Editing a minibinder against an AcrIIA9 family protein

The target is a Cas9 inhibitor of the AcrIIA9 family from Lachnospiraceae, possibly a single domain of that protein.

Target sequence: MFDLFGEMTAEEINKTAEGLKNEGDTENVYALAKENGISKEFVEMYLQGDIPALCDAMTAAVGKLDVEMGEKDVKAYSRKIPAEPIVEYLKQKAMEDEAVAVKIREKGKSLAGCLKHVESEARKKVSREKPYLADAVVYRMARDYYMKEAVK

Starting binder sequence: SLRMRRFIKNAFEDLKEIFKDEPEVVEYFKKIVDDDDLVLTEEDEKYIISILHTKGVFPYLFLDDQ

Here is the predicted structure of the unmutated complex.
């Protein structure tokens, strides 16, 4: 998914954008933004000096989730559990809490990994007679995936 | 799709109680259960998911056919 620039934190995105901008390589500022789900409008504002950085923690987190929604593995898990409500929940939490936004961009964490975790936990709780959960339970599973400490 | 139809069918008795205050929604779900020829588009499935969320219901769509 992140083939051109690799997985990046918001800070790494901004540092890379600054270097590209300083070299006059605006084409790759647009490519960097596109790969990271940052809108063309933000790129234009950044290049014009209207904003001091290409993104912040929150916009970088939202952008990552948007790009990940198009992944094959995410689409496959979406057939088992709907991804859109989970993504909307995560976006809302990222906009409310910078710590969540940072974790969504943490290297090694992904929406596909989140959905795999949620599907695995949900499967333990559902049955043919009750093939659903309270949405708050599902959202806690999704949040717990991102907020747990990095693998030792 | 077939997974959403199976979910509605399996959960229908619960959905009747959960949506008892919205009889039009219950009728819509009943139509899905009763009409094997009804095709659910991706837009239909998004709509159903949004309805379920109004009552805090998060569907699990992957159960074996056994």
């Amino acid at each position: 998914m992140f083939d051109l620039f690799g997985e990046m934190t918001a800070e790494e995105i901004n540092k890379t954008a600054e270097g590209l901008k300083n070299e006059g390589d605006t084409e790759n500022v647009y490519a960097l933004a596109k790969e990271n789900g940052i809108s063309k409008e933000f790129v234009e504002m950044y290049l014009q000096g209207d904003i001091p950085a290409l993104c912040d923690a929150m916009t970088a987190a939202v952008g990552k989730l948007d790009v990940e929604m198009g992944e094959k593995d995410v689409k496959a898990y979406s057939r088992k559990i709907p991804a859109e409500p989970i993504v909307e929940y995560l976006k809302q939490k990222a906009m409310e809490d910078e710590a969540v936004a940072v974790k969504i961009r943490e290297k090694g964490k992904s929406l596909a990994g989140c959905l795999k975790h949620v599907e695995s936990e949900a499967r333990k709780k559902v049955s043919r007679e009750k093939p659903y959960l309270a949405d708050a339970v599902v959202y806690r599973m999704a949040r717990d995936y991102y907020m747990k400490e990095a693998v030792k | 799709s077939l997974r959403m139809r199976r979910f509605i069918k399996n959960a229908f008795e619960d959905l009747k109680e959960i949506f008892k205050d919205e009889p039009e929604v219950v009728e819509y779900f009943k139509k899905i259960v009763d009409d094997d020829d009804l095709v659910l588009t991706e837009e239909d499935e998004k709509y159903i998911i949004s309805i379920l969320h109004t009552k805090g219901v998060f569907p699990y769509l992957f159960l074996d056919d056994q």

Every structure and binding effect described here is a computed prediction rather than a measurement.

Problem. In the starting binder, loop residue Leu63 rests on the target's Pro131, while Gln66, at the end of the chain, makes no lasting contact. Would you expect Leu63Val/Gln66Asn to destabilise the complex?

Solution. No, the complex is predicted to be stabilised, and this variant becomes the current lead. Val63 lies against the target's Lys80, Asn66 stays free, and the binder's Asp14 gains a salt bridge to Lys130. The smaller side chain may let the tail settle differently, but neither edit can be credited alone.

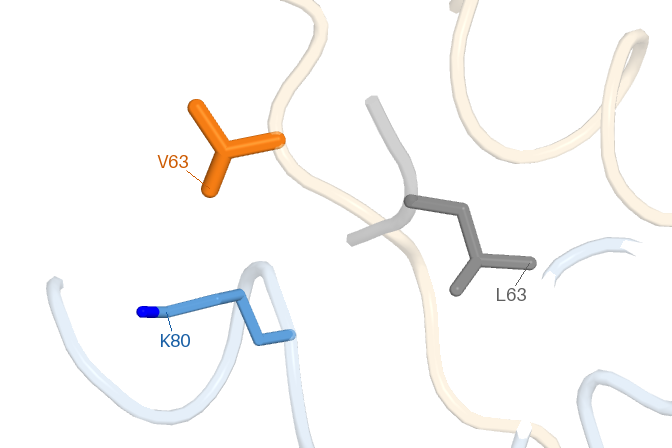
Leu63Val beside target Lys80, with the old binder overlaid on the new model, the old side chain gray, the new one orange and target residues blue. The close-ups each come from a single predicted structure, whose polar contacts are dashed; the discussion ignores those that don't recur across predictions.

Problem. Lys46, in the binder's third helix, has no persistent contact with the target. Is binding preserved in the Lys46Gln variant?

Solution. Yes, predicted binding is essentially preserved, and the current lead stays. Gln46 only grazes the target's Glu84, so this position probably lies too far out for its charge to matter much.

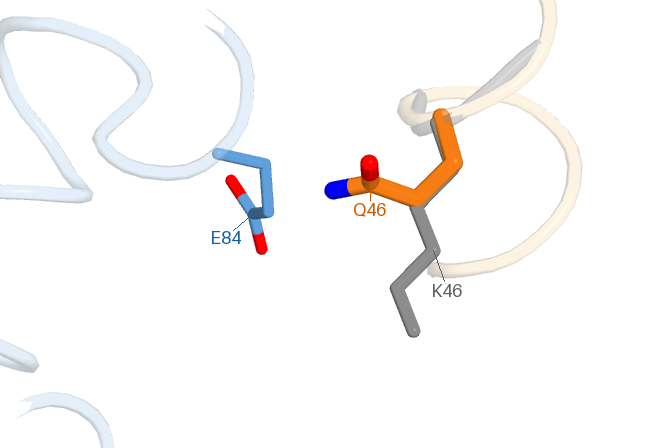
Lys46Gln with target Glu84.

Problem. Asn10, in the binder's first helix, brushes the target's Arg128, Glu129 and Pro131. Loop residue Tyr60 packs against Ile81, Glu119, Ala122, Arg123 and Val126, hydrogen bonds to Glu119, and pairs its backbone with Pro131. What happens to binding in the Asn10Gly/Tyr60His variant?

Solution. It is predicted to fall sharply. Gly10 has little contact, while His60 keeps the backbone bond and shifts onto the target's Ala122, Val126, Pro131, Tyr132 and Leu133. The Asp14 salt bridge is lost. A polar ring may suit that largely nonpolar patch poorly, and glycine may loosen the helix; either could be responsible.

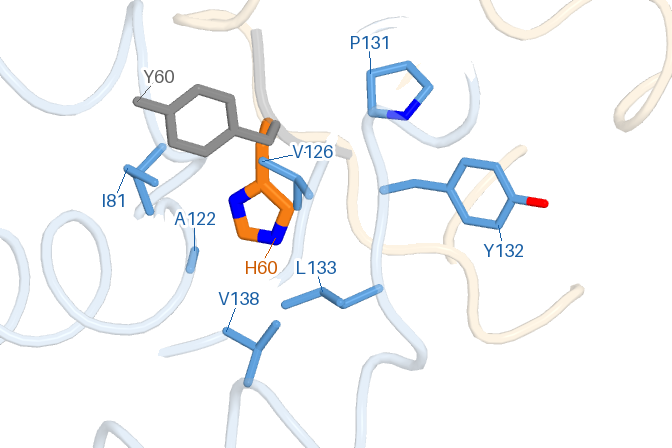
Tyr60His with target Ile81, Ala122, Val126, Pro131, Tyr132, Leu133 and Val138.

Problem. Phe58, on the binder's strand, sits among the target's Ile81, Pro82, Pro85, Ile86, Asp135, Val138 and Tyr139, and its backbone hydrogen bonds to Leu133. Would you expect Phe58Gly to destabilise the complex?

Solution. Yes, the model indicates a less stable complex. Gly58 keeps only the backbone bond. The binder's Ile49, His53 and Val57 find new contacts, but these apparently cannot make up for an emptied hydrophobic pocket.

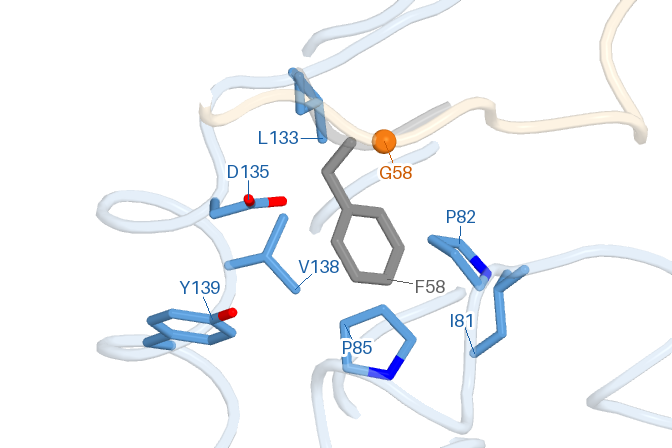
Phe58Gly with target Ile81, Pro82, Pro85, Leu133, Asp135, Val138 and Tyr139.

Problem. Phe58Tyr adds a hydroxyl to the ring in that same pocket. Is binding preserved in this variant?

Solution. No, predicted binding is greatly reduced. Tyr58 keeps the bond to the target's Leu133 and adds one to the backbone of Pro82, but loses Pro85 and Tyr139. The pocket may be too snug for the hydroxyl, and the new hydrogen bond may not repay the cost of burying it.

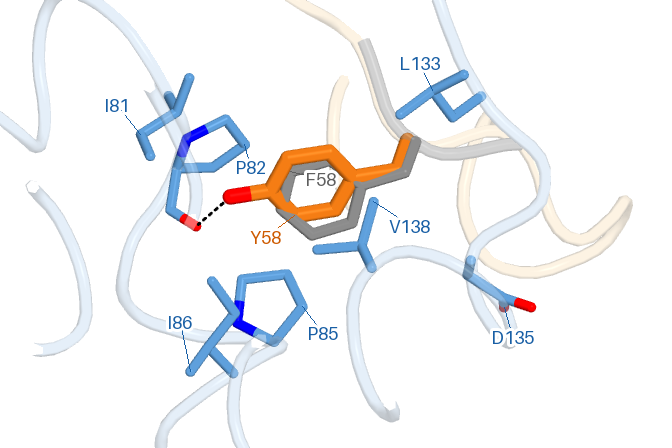
Phe58Tyr with target Ile81, Pro82, Pro85, Ile86, Leu133, Asp135 and Val138.

Problem. Ala11, in the binder's first helix, lies against the target's Pro131 and Tyr132. What happens to binding in the Ala11Arg variant?

Solution. It drops steeply in the prediction. The binder docks differently, with Arg11 hydrogen bonding to the backbone of the target's Arg79. A long, charged side chain probably cannot fit where the alanine's methyl group sat.

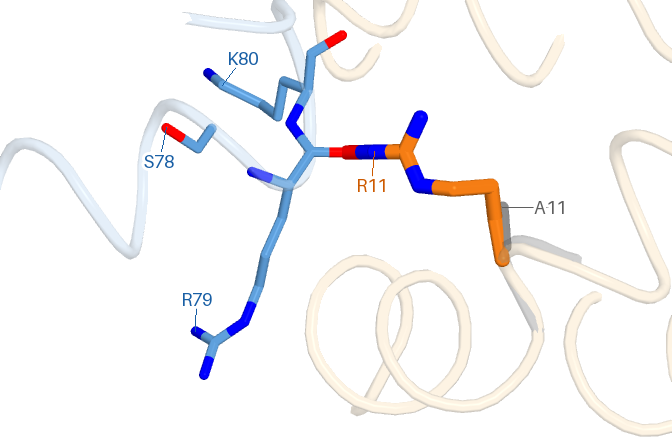
Ala11Arg with target Ser78, Arg79 and Lys80, the old binder overlaid on the new model.

Problem. In the current lead, His53 of the third helix leans on the target's Tyr139 and hydrogen bonds to it. Would you expect His53Ser to destabilise the complex?

Solution. No, the computed complex is more stable, and this variant becomes the current lead. Ser53 gives up Tyr139 and merely skims the target's Asp135. The contacts do not explain the gain, though they suggest the histidine's hydrogen bond was dispensable.

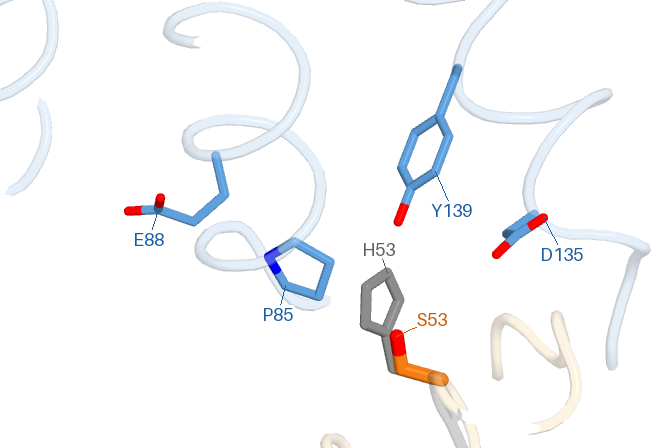
His53Ser with target Pro85, Glu88, Asp135 and Tyr139.

Problem. Pro59, on the binder's strand, rests against the target's Pro82. Is binding preserved in the Pro59Asp variant?

Solution. No, it is predicted to be much reduced. The model cannot place the binder reliably, so the new contacts are unknown. Proline plausibly supplies both a rigid backbone and a nonpolar surface, and aspartate offers neither.

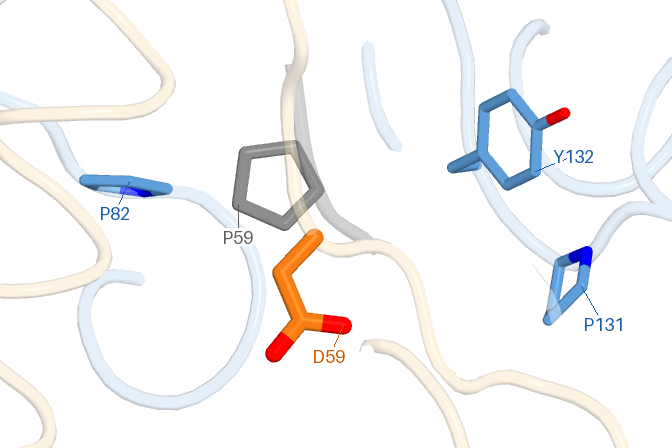
Pro59Asp with target Pro82, Pro131 and Tyr132.

Problem. The binder's Tyr60 now touches the target's Lys80, Ile81, Glu119, Arg123 and Val126, with its hydrogen bonds to Glu119 and the Pro131 backbone intact. What happens to binding in the Tyr60Leu variant?

Solution. Predicted binding goes up, making this the current lead. Leu60 keeps the backbone bond and settles against the target's Ala122, Val126, Tyr132 and Leu133. The binder's Phe62 leaves Ser127 and Arg128 for Lys80, Ile81 and Glu119, which the tyrosine had covered. Leucine seems to suit the nonpolar patch while making room for its neighbour. Histidine reached much the same patch, so its poor result may reflect its polarity or the accompanying glycine.

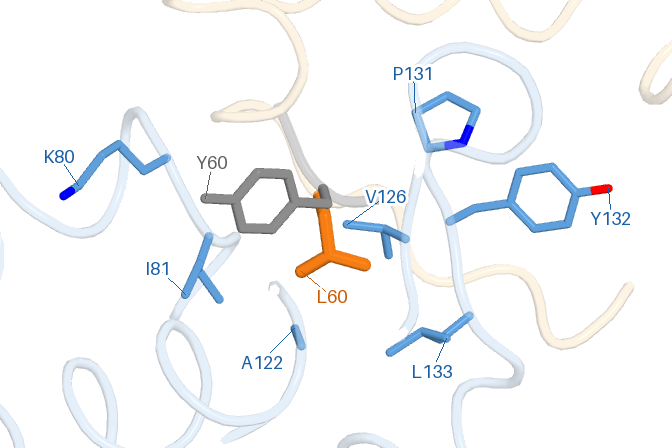
Tyr60Leu with target Lys80, Ile81, Ala122, Val126, Pro131, Tyr132 and Leu133.

Problem. Arg3, in the binder's first helix, lies along the target's Lys80, and Pro59 still meets Pro82. Would you expect Arg3Phe/Pro59Asn to destabilise the complex?

Solution. Yes, it is predicted to be strongly destabilised. Phe3 finds no stable partner, and Asn59 only brushes the target's Pro82, Pro131 and Tyr132. The binder's Asp65 gains a salt bridge to Arg123, while Asp64 loses its packing on Arg128. Given the aspartate result, losing the proline is a likely cause, though Phe3 may contribute.

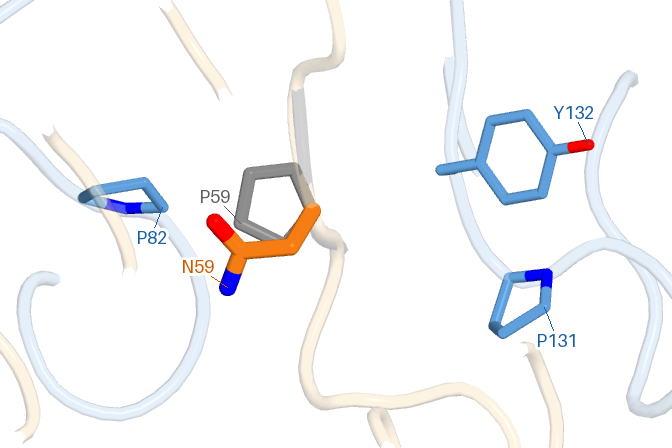
Pro59Asn with target Pro82, Pro131 and Tyr132.

Problem. Ala11Val enlarges the binder side chain facing the target's Pro131 and Tyr132 while keeping it nonpolar. Is binding preserved?

Solution. No, modelled binding is reduced. Val11 touches the same residues, so the contacts give no clear reason. Valine's branching may crowd a close fit, and it also favors helices less than alanine does.

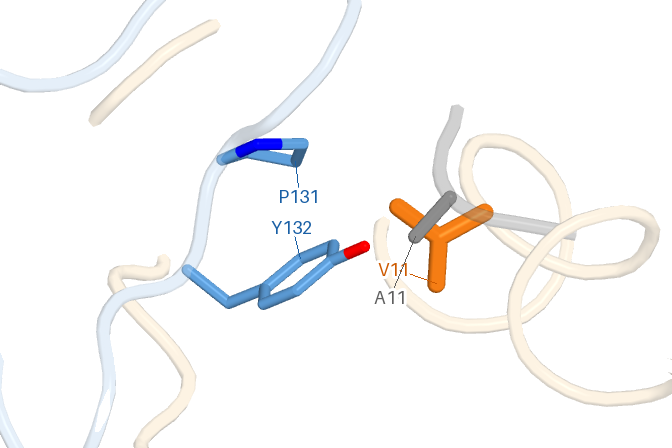
Ala11Val with target Pro131 and Tyr132.

Problem. Phe7, a helical turn from Ala11, also covers the target's Pro131 and Tyr132, while the binder's tail residue Asp65 grazes Lys80. What happens to binding in the Phe7His/Asp65Leu variant?

Solution. A large decline is predicted. His7 keeps Pro131 but loses Tyr132, Leu65 makes only glancing contact with Arg128, and the binder's Asp64 loses its salt bridge to that arginine. Poorer nonpolar cover and a less acidic tail could both matter.

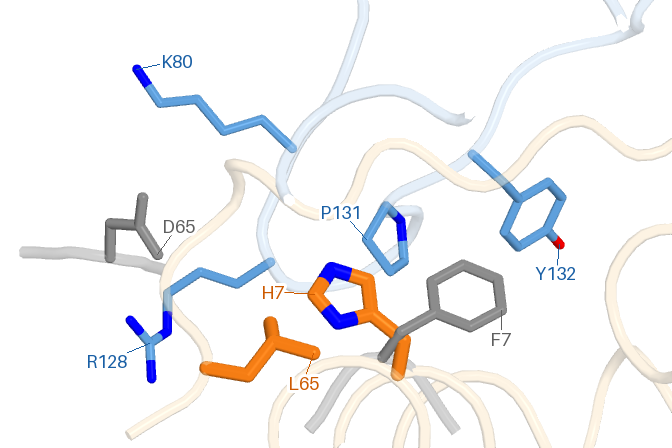
Phe7His/Asp65Leu with target Lys80, Arg128, Pro131 and Tyr132.

Problem. The binder's Arg3 contacts the target's Lys80, and Asp64, in the tail, packs against Arg128 and forms a salt bridge with it. Would you expect Arg3Thr/Asp64Ser to destabilise the complex?

Solution. Yes, the prediction is a less stable complex. Thr3 scarcely reaches the target's Arg79, and Ser64 has no lasting contact. The lost charge pair is a plausible reason, but its effect cannot be separated from that of the Arg3 edit.

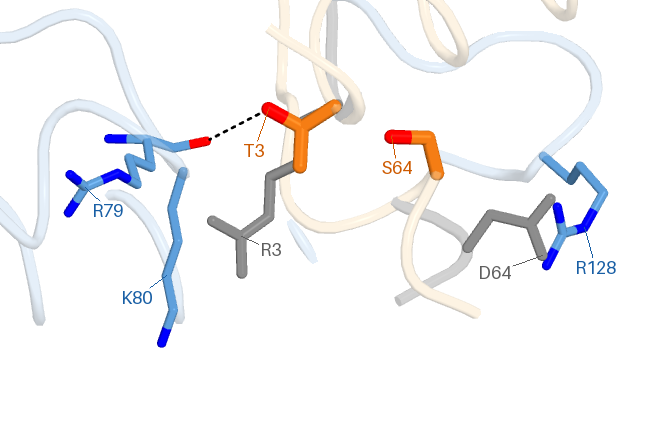
Arg3Thr/Asp64Ser with target Arg79, Lys80 and Arg128.

Problem. The binder's loop residue Phe62 now spreads across the target's Lys80, Ile81, Glu119, Ala122, Arg123 and Val126. Is binding preserved in the Phe62Lys variant?

Solution. No, computed binding is far weaker. Lys62 retains only Lys80, and the binder's Leu60 slips off Tyr132 and Leu133. The ring probably both fills this site and supports its neighbour, whereas lysine brings a flexible, positive side chain to an already basic area.

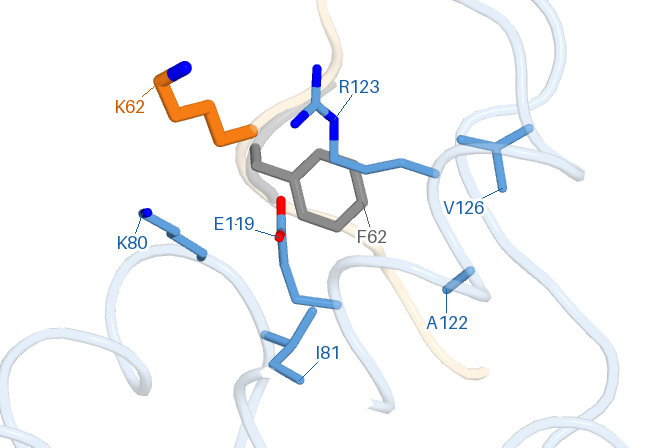
Phe62Lys with target Lys80, Ile81, Glu119, Ala122, Arg123 and Val126.

Problem. The binder's Ala11 sits on the target's Pro131 and Tyr132, and Phe58 contacts Ile81, Pro82, Ile86, Asp135, Val138 and Tyr139. What happens to binding in the Ala11His/Phe58Leu variant?

Solution. It is expected to fall a long way. His11 keeps Pro131 and hydrogen bonds to the Arg128 backbone, but it loses Tyr132, as do the binder's Phe7 and Asp14. Leu58 picks up Pro85 but no longer reaches Ile81 or Ile86. A displaced helix and an underfilled pocket may share the blame.

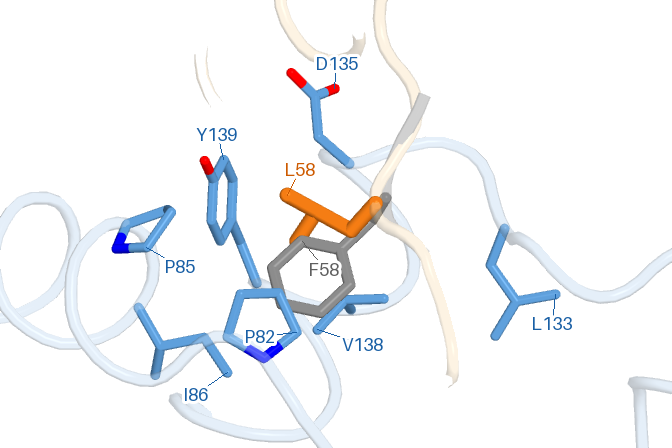
Phe58Leu with target Pro82, Pro85, Ile86, Leu133, Asp135, Val138 and Tyr139.

Problem. In the current lead, Phe58 occupies its pocket and Asp64 pairs with the target's Arg128. Would you expect Phe58Leu/Asp64Tyr to destabilise the complex?

Solution. Yes, severe destabilisation is predicted. Leu58 misses the target's Ile81, Pro82 and Ile86. Tyr64 trades the salt bridge for a hydrogen bond to the Arg128 backbone and packing on Arg128 and Pro131, while the binder's Ala11 lifts off Pro131 and Tyr132. Both Phe58Leu variants fare badly, which suggests leucine fits the pocket poorly, although neither isolates that edit.

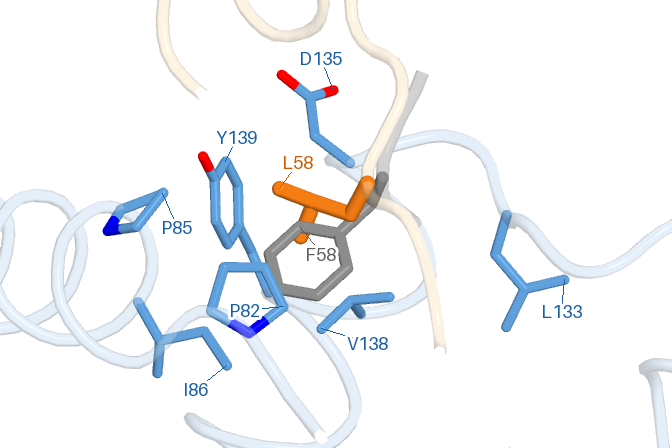
Phe58Leu with target Pro82, Pro85, Ile86, Leu133, Asp135, Val138 and Tyr139.

The best design overall carries His53Ser/Tyr60Leu/Leu63Val/Gln66Asn. It is predicted to bind far better than the starting binder, and its interface is modelled with confidence.

Final binder sequence: SLRMRRFIKNAFEDLKEIFKDEPEVVEYFKKIVDDDDLVLTEEDEKYIISILSTKGVFPLLFVDDN

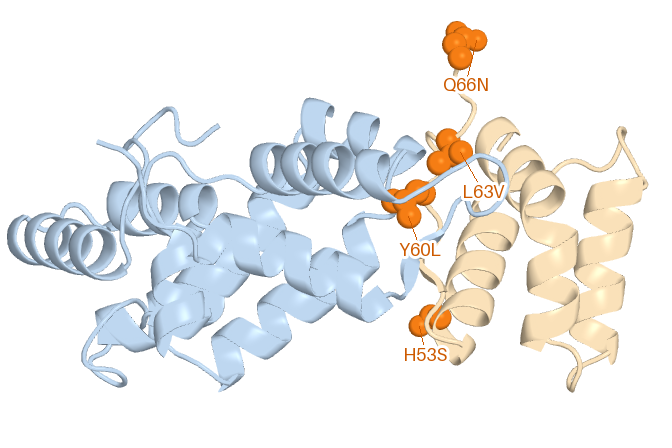
The whole final complex, with the target pale blue, the binder pale orange and the side chains that differ from the start as orange spheres.

What, then, does this target want? The predictions favor a binder whose residues 56 to 61 make backbone hydrogen bonds to the target's Asp135, Leu133, Pro131 and Lys80, with nonpolar side chains anchoring that stretch. They favor phenylalanine at 58 in the pocket lined by Ile81, Ile86 and Val138, proline at 59 against Pro82, leucine at 60 on Val126 and Leu133, and phenylalanine at 62 between Ile81 and Arg123.

On the binder's first helix, the favored arrangement has Phe7 and a small Ala11 covering the target's Pro131 and Tyr132, with Asp14 reaching Tyr132 and Lys130. Serine is preferred to histidine at 53, and an acid at 64 facing Arg128 seems worth keeping, though it is never tested alone. The predictions argue against enlarging residue 11, shrinking or adding a hydroxyl to residue 58, and putting charge at 59 or 62. An extra hydrogen bond is no assurance of better predicted binding when it comes at the expense of nonpolar fit.